Side-chain changes in a nanobody against a BFN domain

The target was a BFN domain-containing protein from Planctomycetota, possibly just one domain of it. The site lay mostly across its strands, taking in nearby loops and the C-terminal helix.

Target sequence: MPVKMQLTRVIISEINDQQAIYLKEVDGVRTFPILIGEFEANIINRRLLEEPPHRPLTHDLLRMVIHALGGEPLEVVVSEIKDHTYFAVLKLQQNDQLIDIDCRPSDAIALSAHYDPPLPIYVAEEVLDEVS

Starting nanobody (VHH): QVQLQESGGGLVQAGGSLRLSCAASGSSGIFWIMGWYRQAPGKLRELVAAITFYDDTGYADSVKGRFTISRDNAKNTVYLQMNSLKAEDTAVYYCNALNFEGRKLQKYWGQGTQVTVSS

The predicted pose of the binder on its target:
Amino acid sequence: MPVKMQLTRVIISEINDQQAIYLKEVDGVRTFPILIGEFEANIINRRLLEEPPHRPLTHDLLRMVIHALGGEPLEVVVSEIKDHTYFAVLKLQQNDQLIDIDCRPSDAIALSAHYDPPLPIYVAEEVLDEVS
Amino acid sequence: QVQLQESGGGLVQAGGSLRLSCAASGSSGIFWIMGWYRQAPGKLRELVAAITFYDDTGYADSVKGRFTISRDNAKNTVYLQMNSLKAEDTAVYYCNALNFEGRKLQKYWGQGTQVTVSS
């Protein structure tokens, strides 16, 4: 069963070009980091700090296109880890049809942060077992 | 090469206190998570407490309110202050640390330190 998680922190390192997010169980003790790209880290960080972007961002455009096509995002699932790479699924509904879209966790979580409240984030138990 | 050295275990009476320390050495960058696990005889290893590089903490329900985890990033050292110890806290306590080698998440373990709580 997927475990509900909370984004607790975004890290932008100036020393070694590494950026990460920390996810923590909402109703538990497990926490782990996911390395992400610099652009995704900055996008997520700006949403957490409520700073206005200096130009339109890709994830805001993604949100607008989804809605323009009649889609309704429901949740994000970090679904598996293969060869040290994390995979996520964006779950959305269109015309009463459930659609799963494979994506990077960084992109899915960035999209989630564009909602108020953010989209729920889940992590598959087998991913947590490997990283915790 | 990363090495973890635990200290501070021993024998203590119920209700007493111990402070565990674990120093990480070696050149490997940021230890994104450090923590403590324990394993009692005949039981599975369990997570006791964890702390991120930015001092965000988590505790198992069985120790919440009695144990406090902290870290000193300058020394790459994690601590576990254990108060109000009970017989069921008797176990080997293992220090754990996590970093990234490239994209690969690496976990390191100490040799363990015995904590024995006499009833």

All structures and changes in binding described here were predicted by computer rather than observed in an experiment. Numbering runs sequentially along each chain, without an antibody scheme. Mutations were always in the nanobody, and each variant was built on and compared with the best design so far, called the reference.

The first variant combined G58->N in CDR2 with Q106->M in CDR3, where neither original residue held a steady contact with the target. It ranked far worse, and the complex could not be modelled reliably. No lost contact explained this.

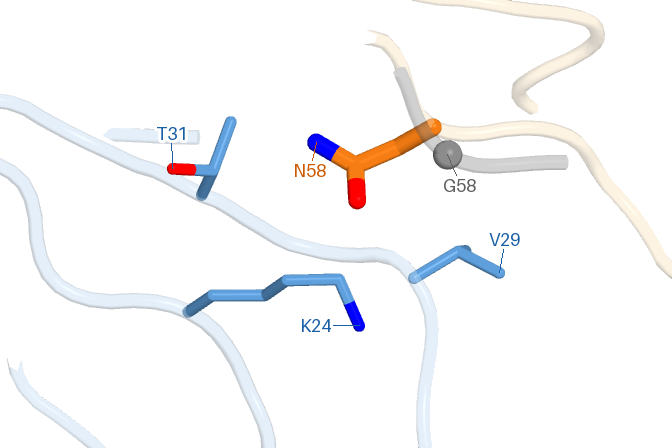
G58->N near target K24, V29 and T31, with the old side chain in gray, the new in orange and target residues in blue. Throughout, dashed lines are the polar contacts of just the one model drawn; the description keeps to bonds found in a majority of the models.

I30->P changed a CDR1 residue that also lacked a steady target contact. The variant ranked far worse, with no dependable binding geometry. Proline restricts the backbone and may have distorted the loop.

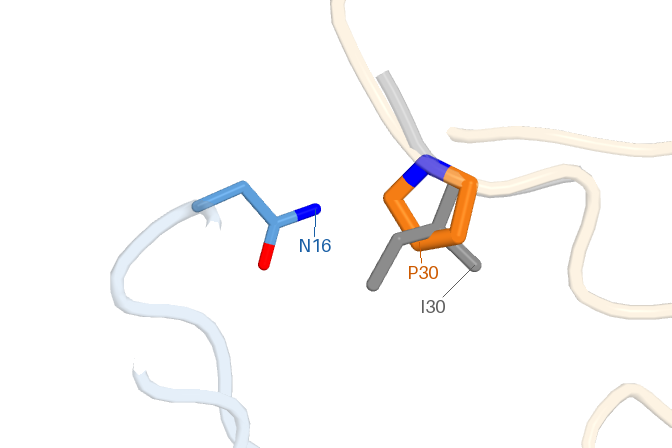
I30->P near target N16.

T52->S and Y54->L came together in CDR2. T52 rested on target Y22, while Y54 lay against target R9, I11 and Y22. The pair ranked far worse and left the nanobody's placement uncertain. Both side chains shrank, possibly leaving this patch poorly covered.

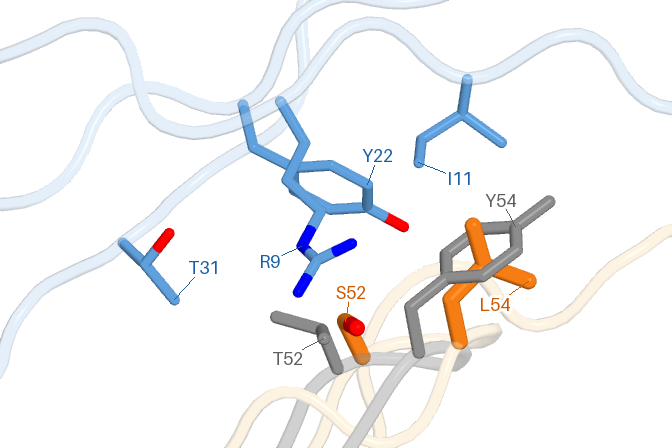
Y54->L and T52->S beside target R9, I11, Y22 and T31.

Next came W32->F in CDR1 and F53->Y in CDR2. W32 sat against target I11, A20, Y22 and P33, with a backbone hydrogen bond to Y22, a residue that F53 only grazed. This variant ranked better and became the reference.

The phenylalanine kept the tryptophan's contacts. Y53 gained a backbone hydrogen bond with target Y22, and both Y53 and I30 reached target I11, although Y54 left Y22. A smaller ring may have let the loops settle differently, but neither mutation could be credited alone.

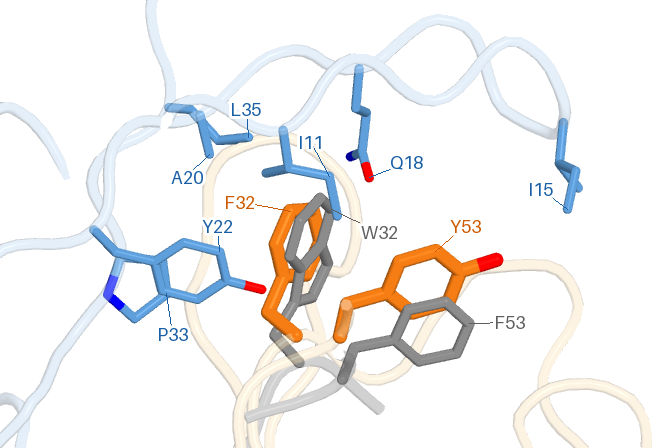
W32->F and F53->Y among target I11, A20, Y22 and P33.

F100->M replaced the CDR3 ring that lay on target P33 and L35. The ranking was far worse, and no trustworthy pose emerged. Methionine is also hydrophobic, so the patch probably favored the broad, rigid face of phenylalanine.

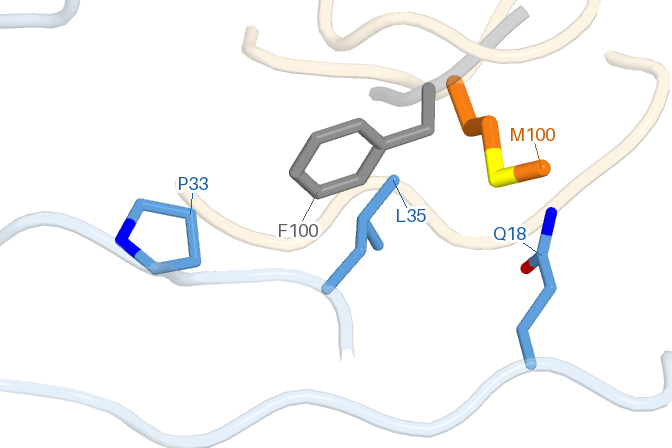
F100->M beside target Q18, P33 and L35.

G102->S was paired with L105->F in CDR3. G102 brushed target Q18 and L35, and L105 lightly touched target P33, Y86 and V131. Together they ranked far worse, without a reliable pose. Lost glycine flexibility or crowding by the new ring could have been responsible.

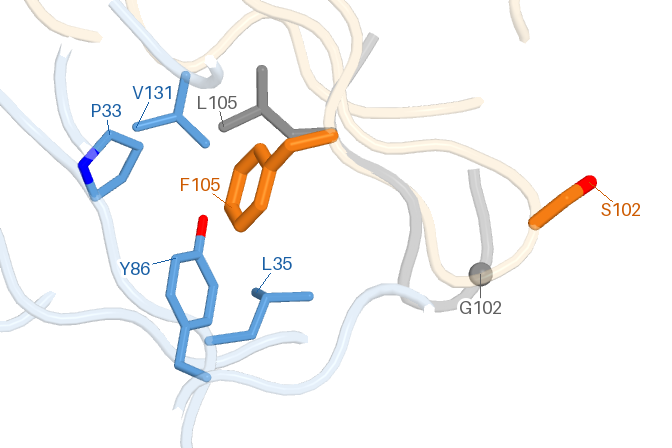
L105->F and G102->S near target P33, L35, Y86 and V131.

F32->I exchanged the nanobody ring lying against target I11, A20, Y22 and P33 for a branched side chain. It ranked far worse, and the model could not settle on a complex. Branching so close to the backbone may have fitted poorly here.

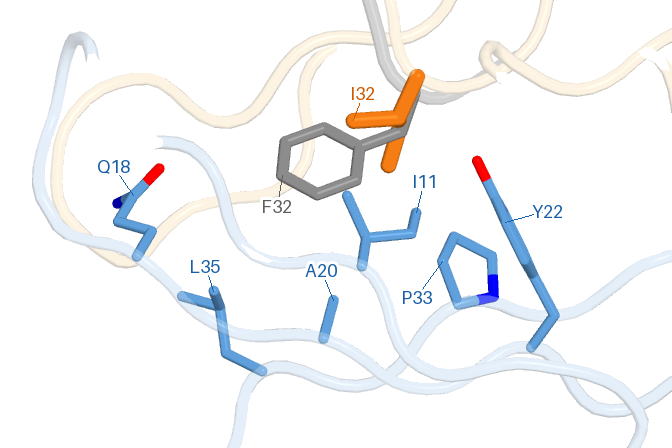
F32->I among target I11, A20, Y22 and P33.

T52->S was then tried alone, removing a methyl group from a residue touching target Y22. This variant ranked worse. Serine still reached Y22, but nanobody I33 lost contact with target F32 and P33, suggesting that the methyl helped position neighboring residues.

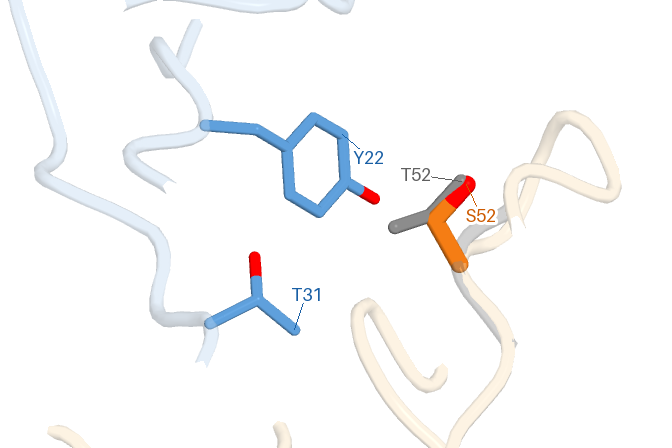
T52->S beside target Y22 and T31.

S28->P in CDR1 accompanied D56->Y in CDR2. S28 skimmed target I15, and D56 formed a salt bridge with target R9. The result ranked far worse, with the binding mode unresolved. Tyrosine could not supply the negative charge, though the proline may also have mattered.

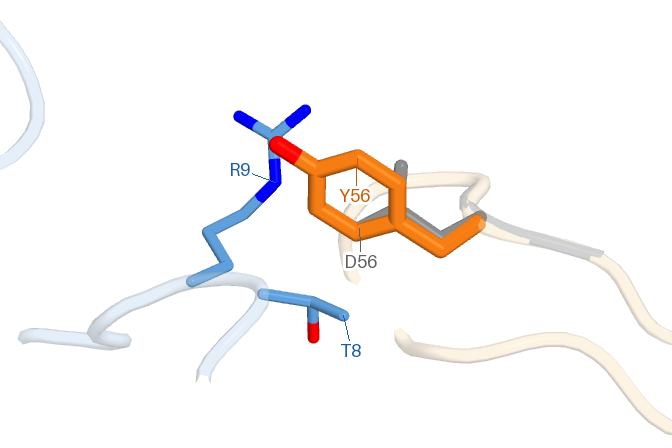
D56->Y overlaid on the reference pose near target T8 and R9.

Another CDR3 pair was F100->H, at the contact with target P33 and L35, and L105->S, at the edge of target P33, Y86 and V131. It ranked far worse and gave no credible pose. Both replacements were more polar, which probably suited this largely hydrophobic surface poorly.

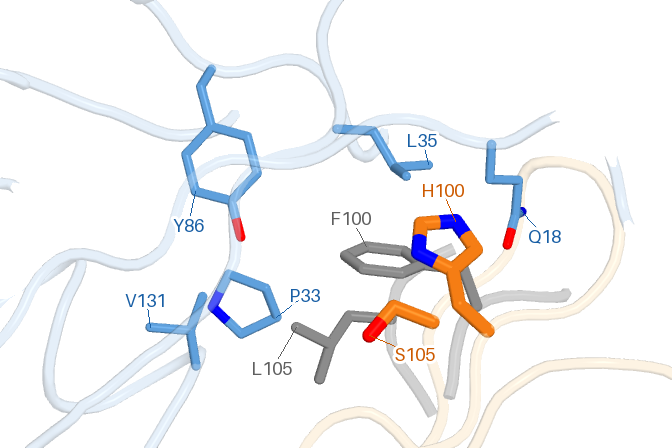
F100->H and L105->S overlaid on the reference pose near target P33, L35, Y86 and V131.

G29->L in CDR1 and Y59->W in CDR2 enlarged residues that made only glancing contact with target N16 and V29, respectively. A far worse ranking followed, with no clear placement of the nanobody. Such faint contacts offered little explanation.

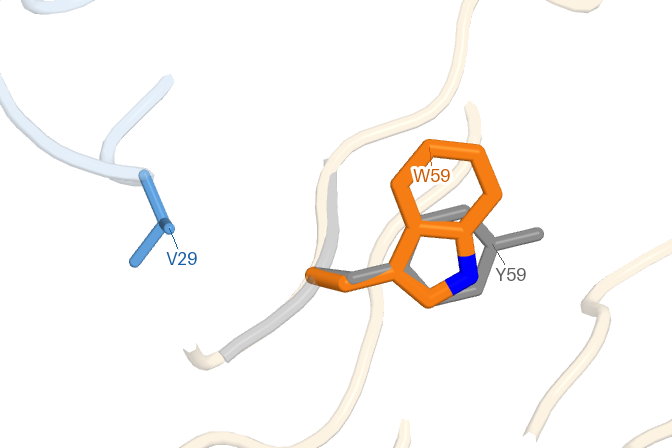
Y59->W overlaid on the reference pose near target V29.

Y54->I and D56->Y altered two CDR2 residues facing target R9. Y54 lay against it and target I11, while D56 made the salt bridge. This combination ranked far worse and lacked a reliable pose. Losing the ring, the charge or both may have undone the contact with the arginine.

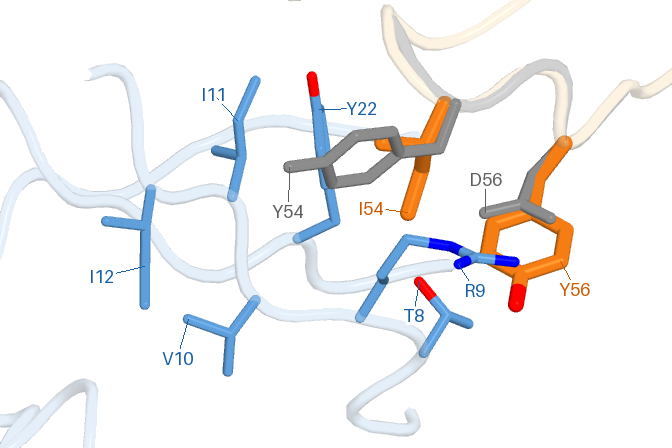
Y54->I and D56->Y overlaid on the reference pose near target R9, I11 and Y22.

F32->E and I33->V changed adjacent CDR1 residues. Nanobody F32 covered target I11, A20, Y22 and P33, and I33 touched target Y22, T31, F32 and P33. The variant ranked far better and took over as the reference.

E32 hydrogen-bonded to target Y22 and still touched P33, while V33 retained only target T31. Nanobody Y54 regained target Y22, framework L47 reached target R30, and L98 met target V131. Meanwhile, I30 and Y53 left target I11, and Y53 lost its backbone hydrogen bond. Glutamate can accept a hydrogen bond from a tyrosine hydroxyl, as isoleucine cannot, and the smaller pair may have let the nanobody reseat. Their separate contributions remained unknown.

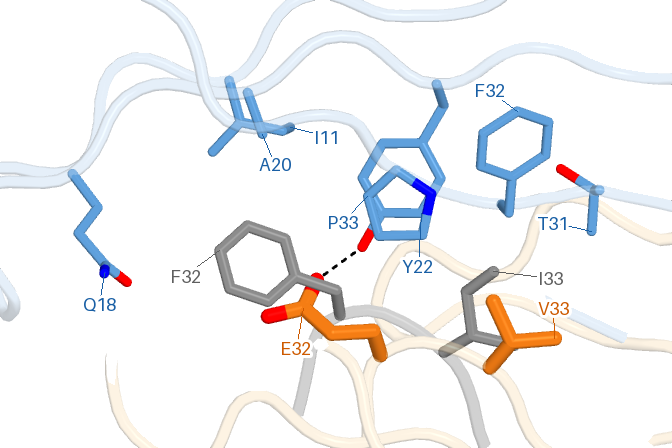
F32->E and I33->V beside target Y22, T31, F32 and P33.

K107->T shortened a CDR3 lysine that touched target S132 and hydrogen-bonded to the backbone of target D129 and S132. It ranked worse. Threonine only brushed target E130, V131 and S132, and nanobody L98 lost V131. Lysine's reach and positive charge probably suited this acidic end of the target.

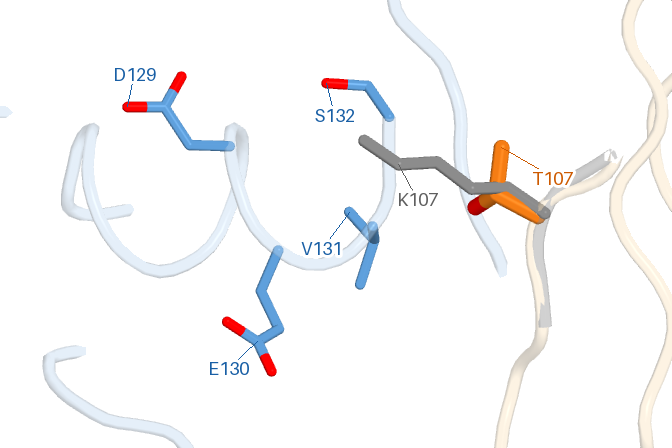
K107->T near target D129, E130, V131 and S132.

G58->T in CDR2 was combined with L98->F in CDR3. G58 sat just within reach of target K24 and V29, and L98 rested on target V131. The two ranked far worse, with no convincing complex. Either larger side chain might have crowded its surroundings.

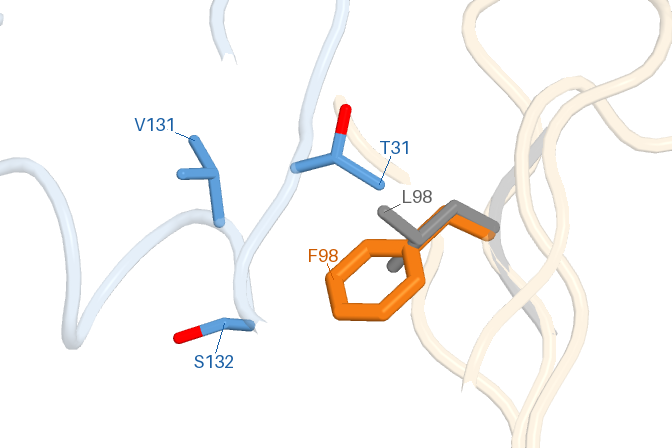
L98->F overlaid on the reference pose near target T31, V131 and S132.

K104->I replaced a CDR3 lysine lying against target H84. This ranked better and was carried forward as the reference. Isoleucine kept the same partner, so the contacts did not explain the gain, though a compact hydrophobic side chain may have suited the histidine ring better than a flexible, charged one.

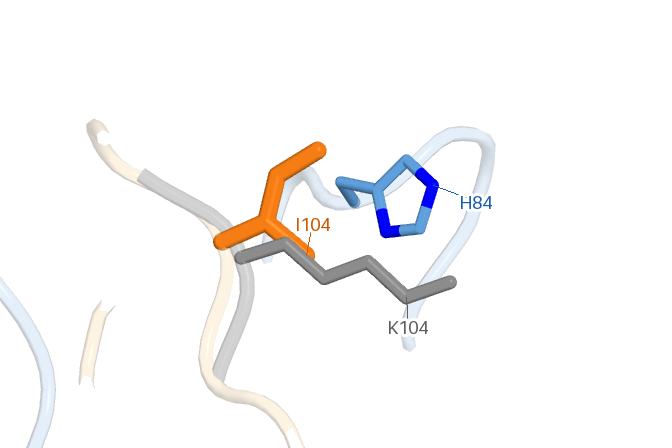
K104->I beside target H84.

G58->F and Y59->F were made together in CDR2, where G58 grazed target K24 and V29, and Y59 grazed V29. The variant ranked far worse. F58 lay against target K24, V29 and T31, F59 still only brushed V29, and nanobody L98 gained target F32. However, D56 no longer nestled against target R9. The added bulk may have shifted the interface at a cost that the new contacts did not repay.

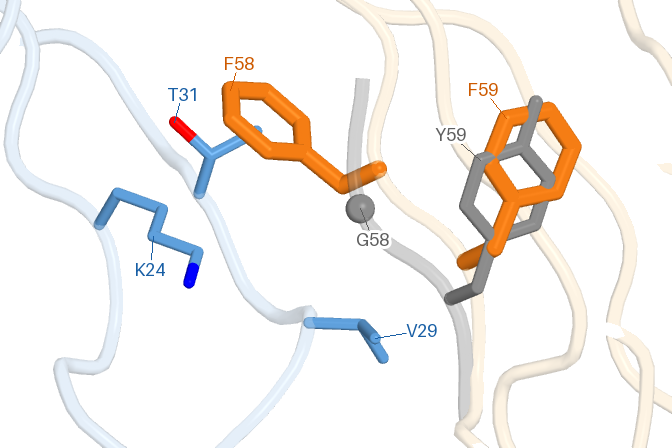
G58->F and Y59->F near target K24, V29 and T31.

The best design overall was the K104->I variant, which differed from the start by W32->E (by way of phenylalanine), I33->V, F53->Y and K104->I. It ranked far better than the starting nanobody, and its interface was predicted with confidence.

Final nanobody: QVQLQESGGGLVQAGGSLRLSCAASGSSGIFEVMGWYRQAPGKLRELVAAITYYDDTGYADSVKGRFTISRDNAKNTVYLQMNSLKAEDTAVYYCNALNFEGRILQKYWGQGTQVTVSS

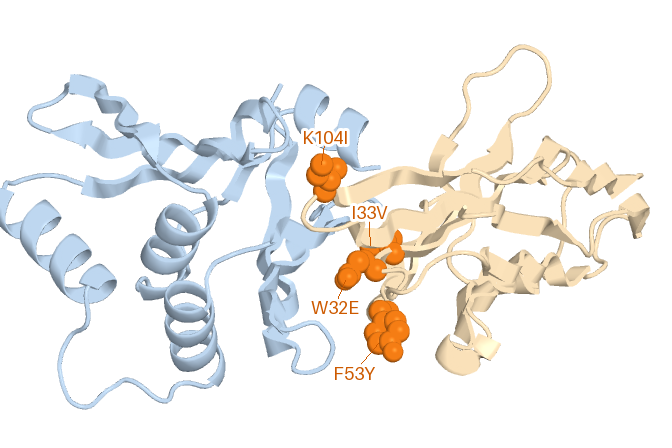
The final complex, with the target in pale blue, the nanobody in pale orange and side chains that differ from the start as orange spheres.

The predictions favored a mix of polar anchors and well-fitted hydrophobic contacts. In CDR1, that meant E32 hydrogen-bonding to target Y22, together with a small V33 on target T31. In CDR2, it meant T52 against target Y22, an aromatic Y54 across target R9, I11 and Y22, and an acidic D56 paired with R9. In CDR3, they favored F100 on target P33 and L35, leucines at 98 and 105 near target V131, isoleucine at 104 against target H84, and a long, positive K107 reaching the target's C-terminal backbone.

The clearest changes to avoid, each tested alone, were proline at nanobody position 30, isoleucine at 32, serine at 52, methionine at 100 and threonine at 107. Variants that replaced Y54, D56, L105 or a loop glycine also ranked far worse, but always carried a second mutation, so the predictions favored keeping those residues more tentatively.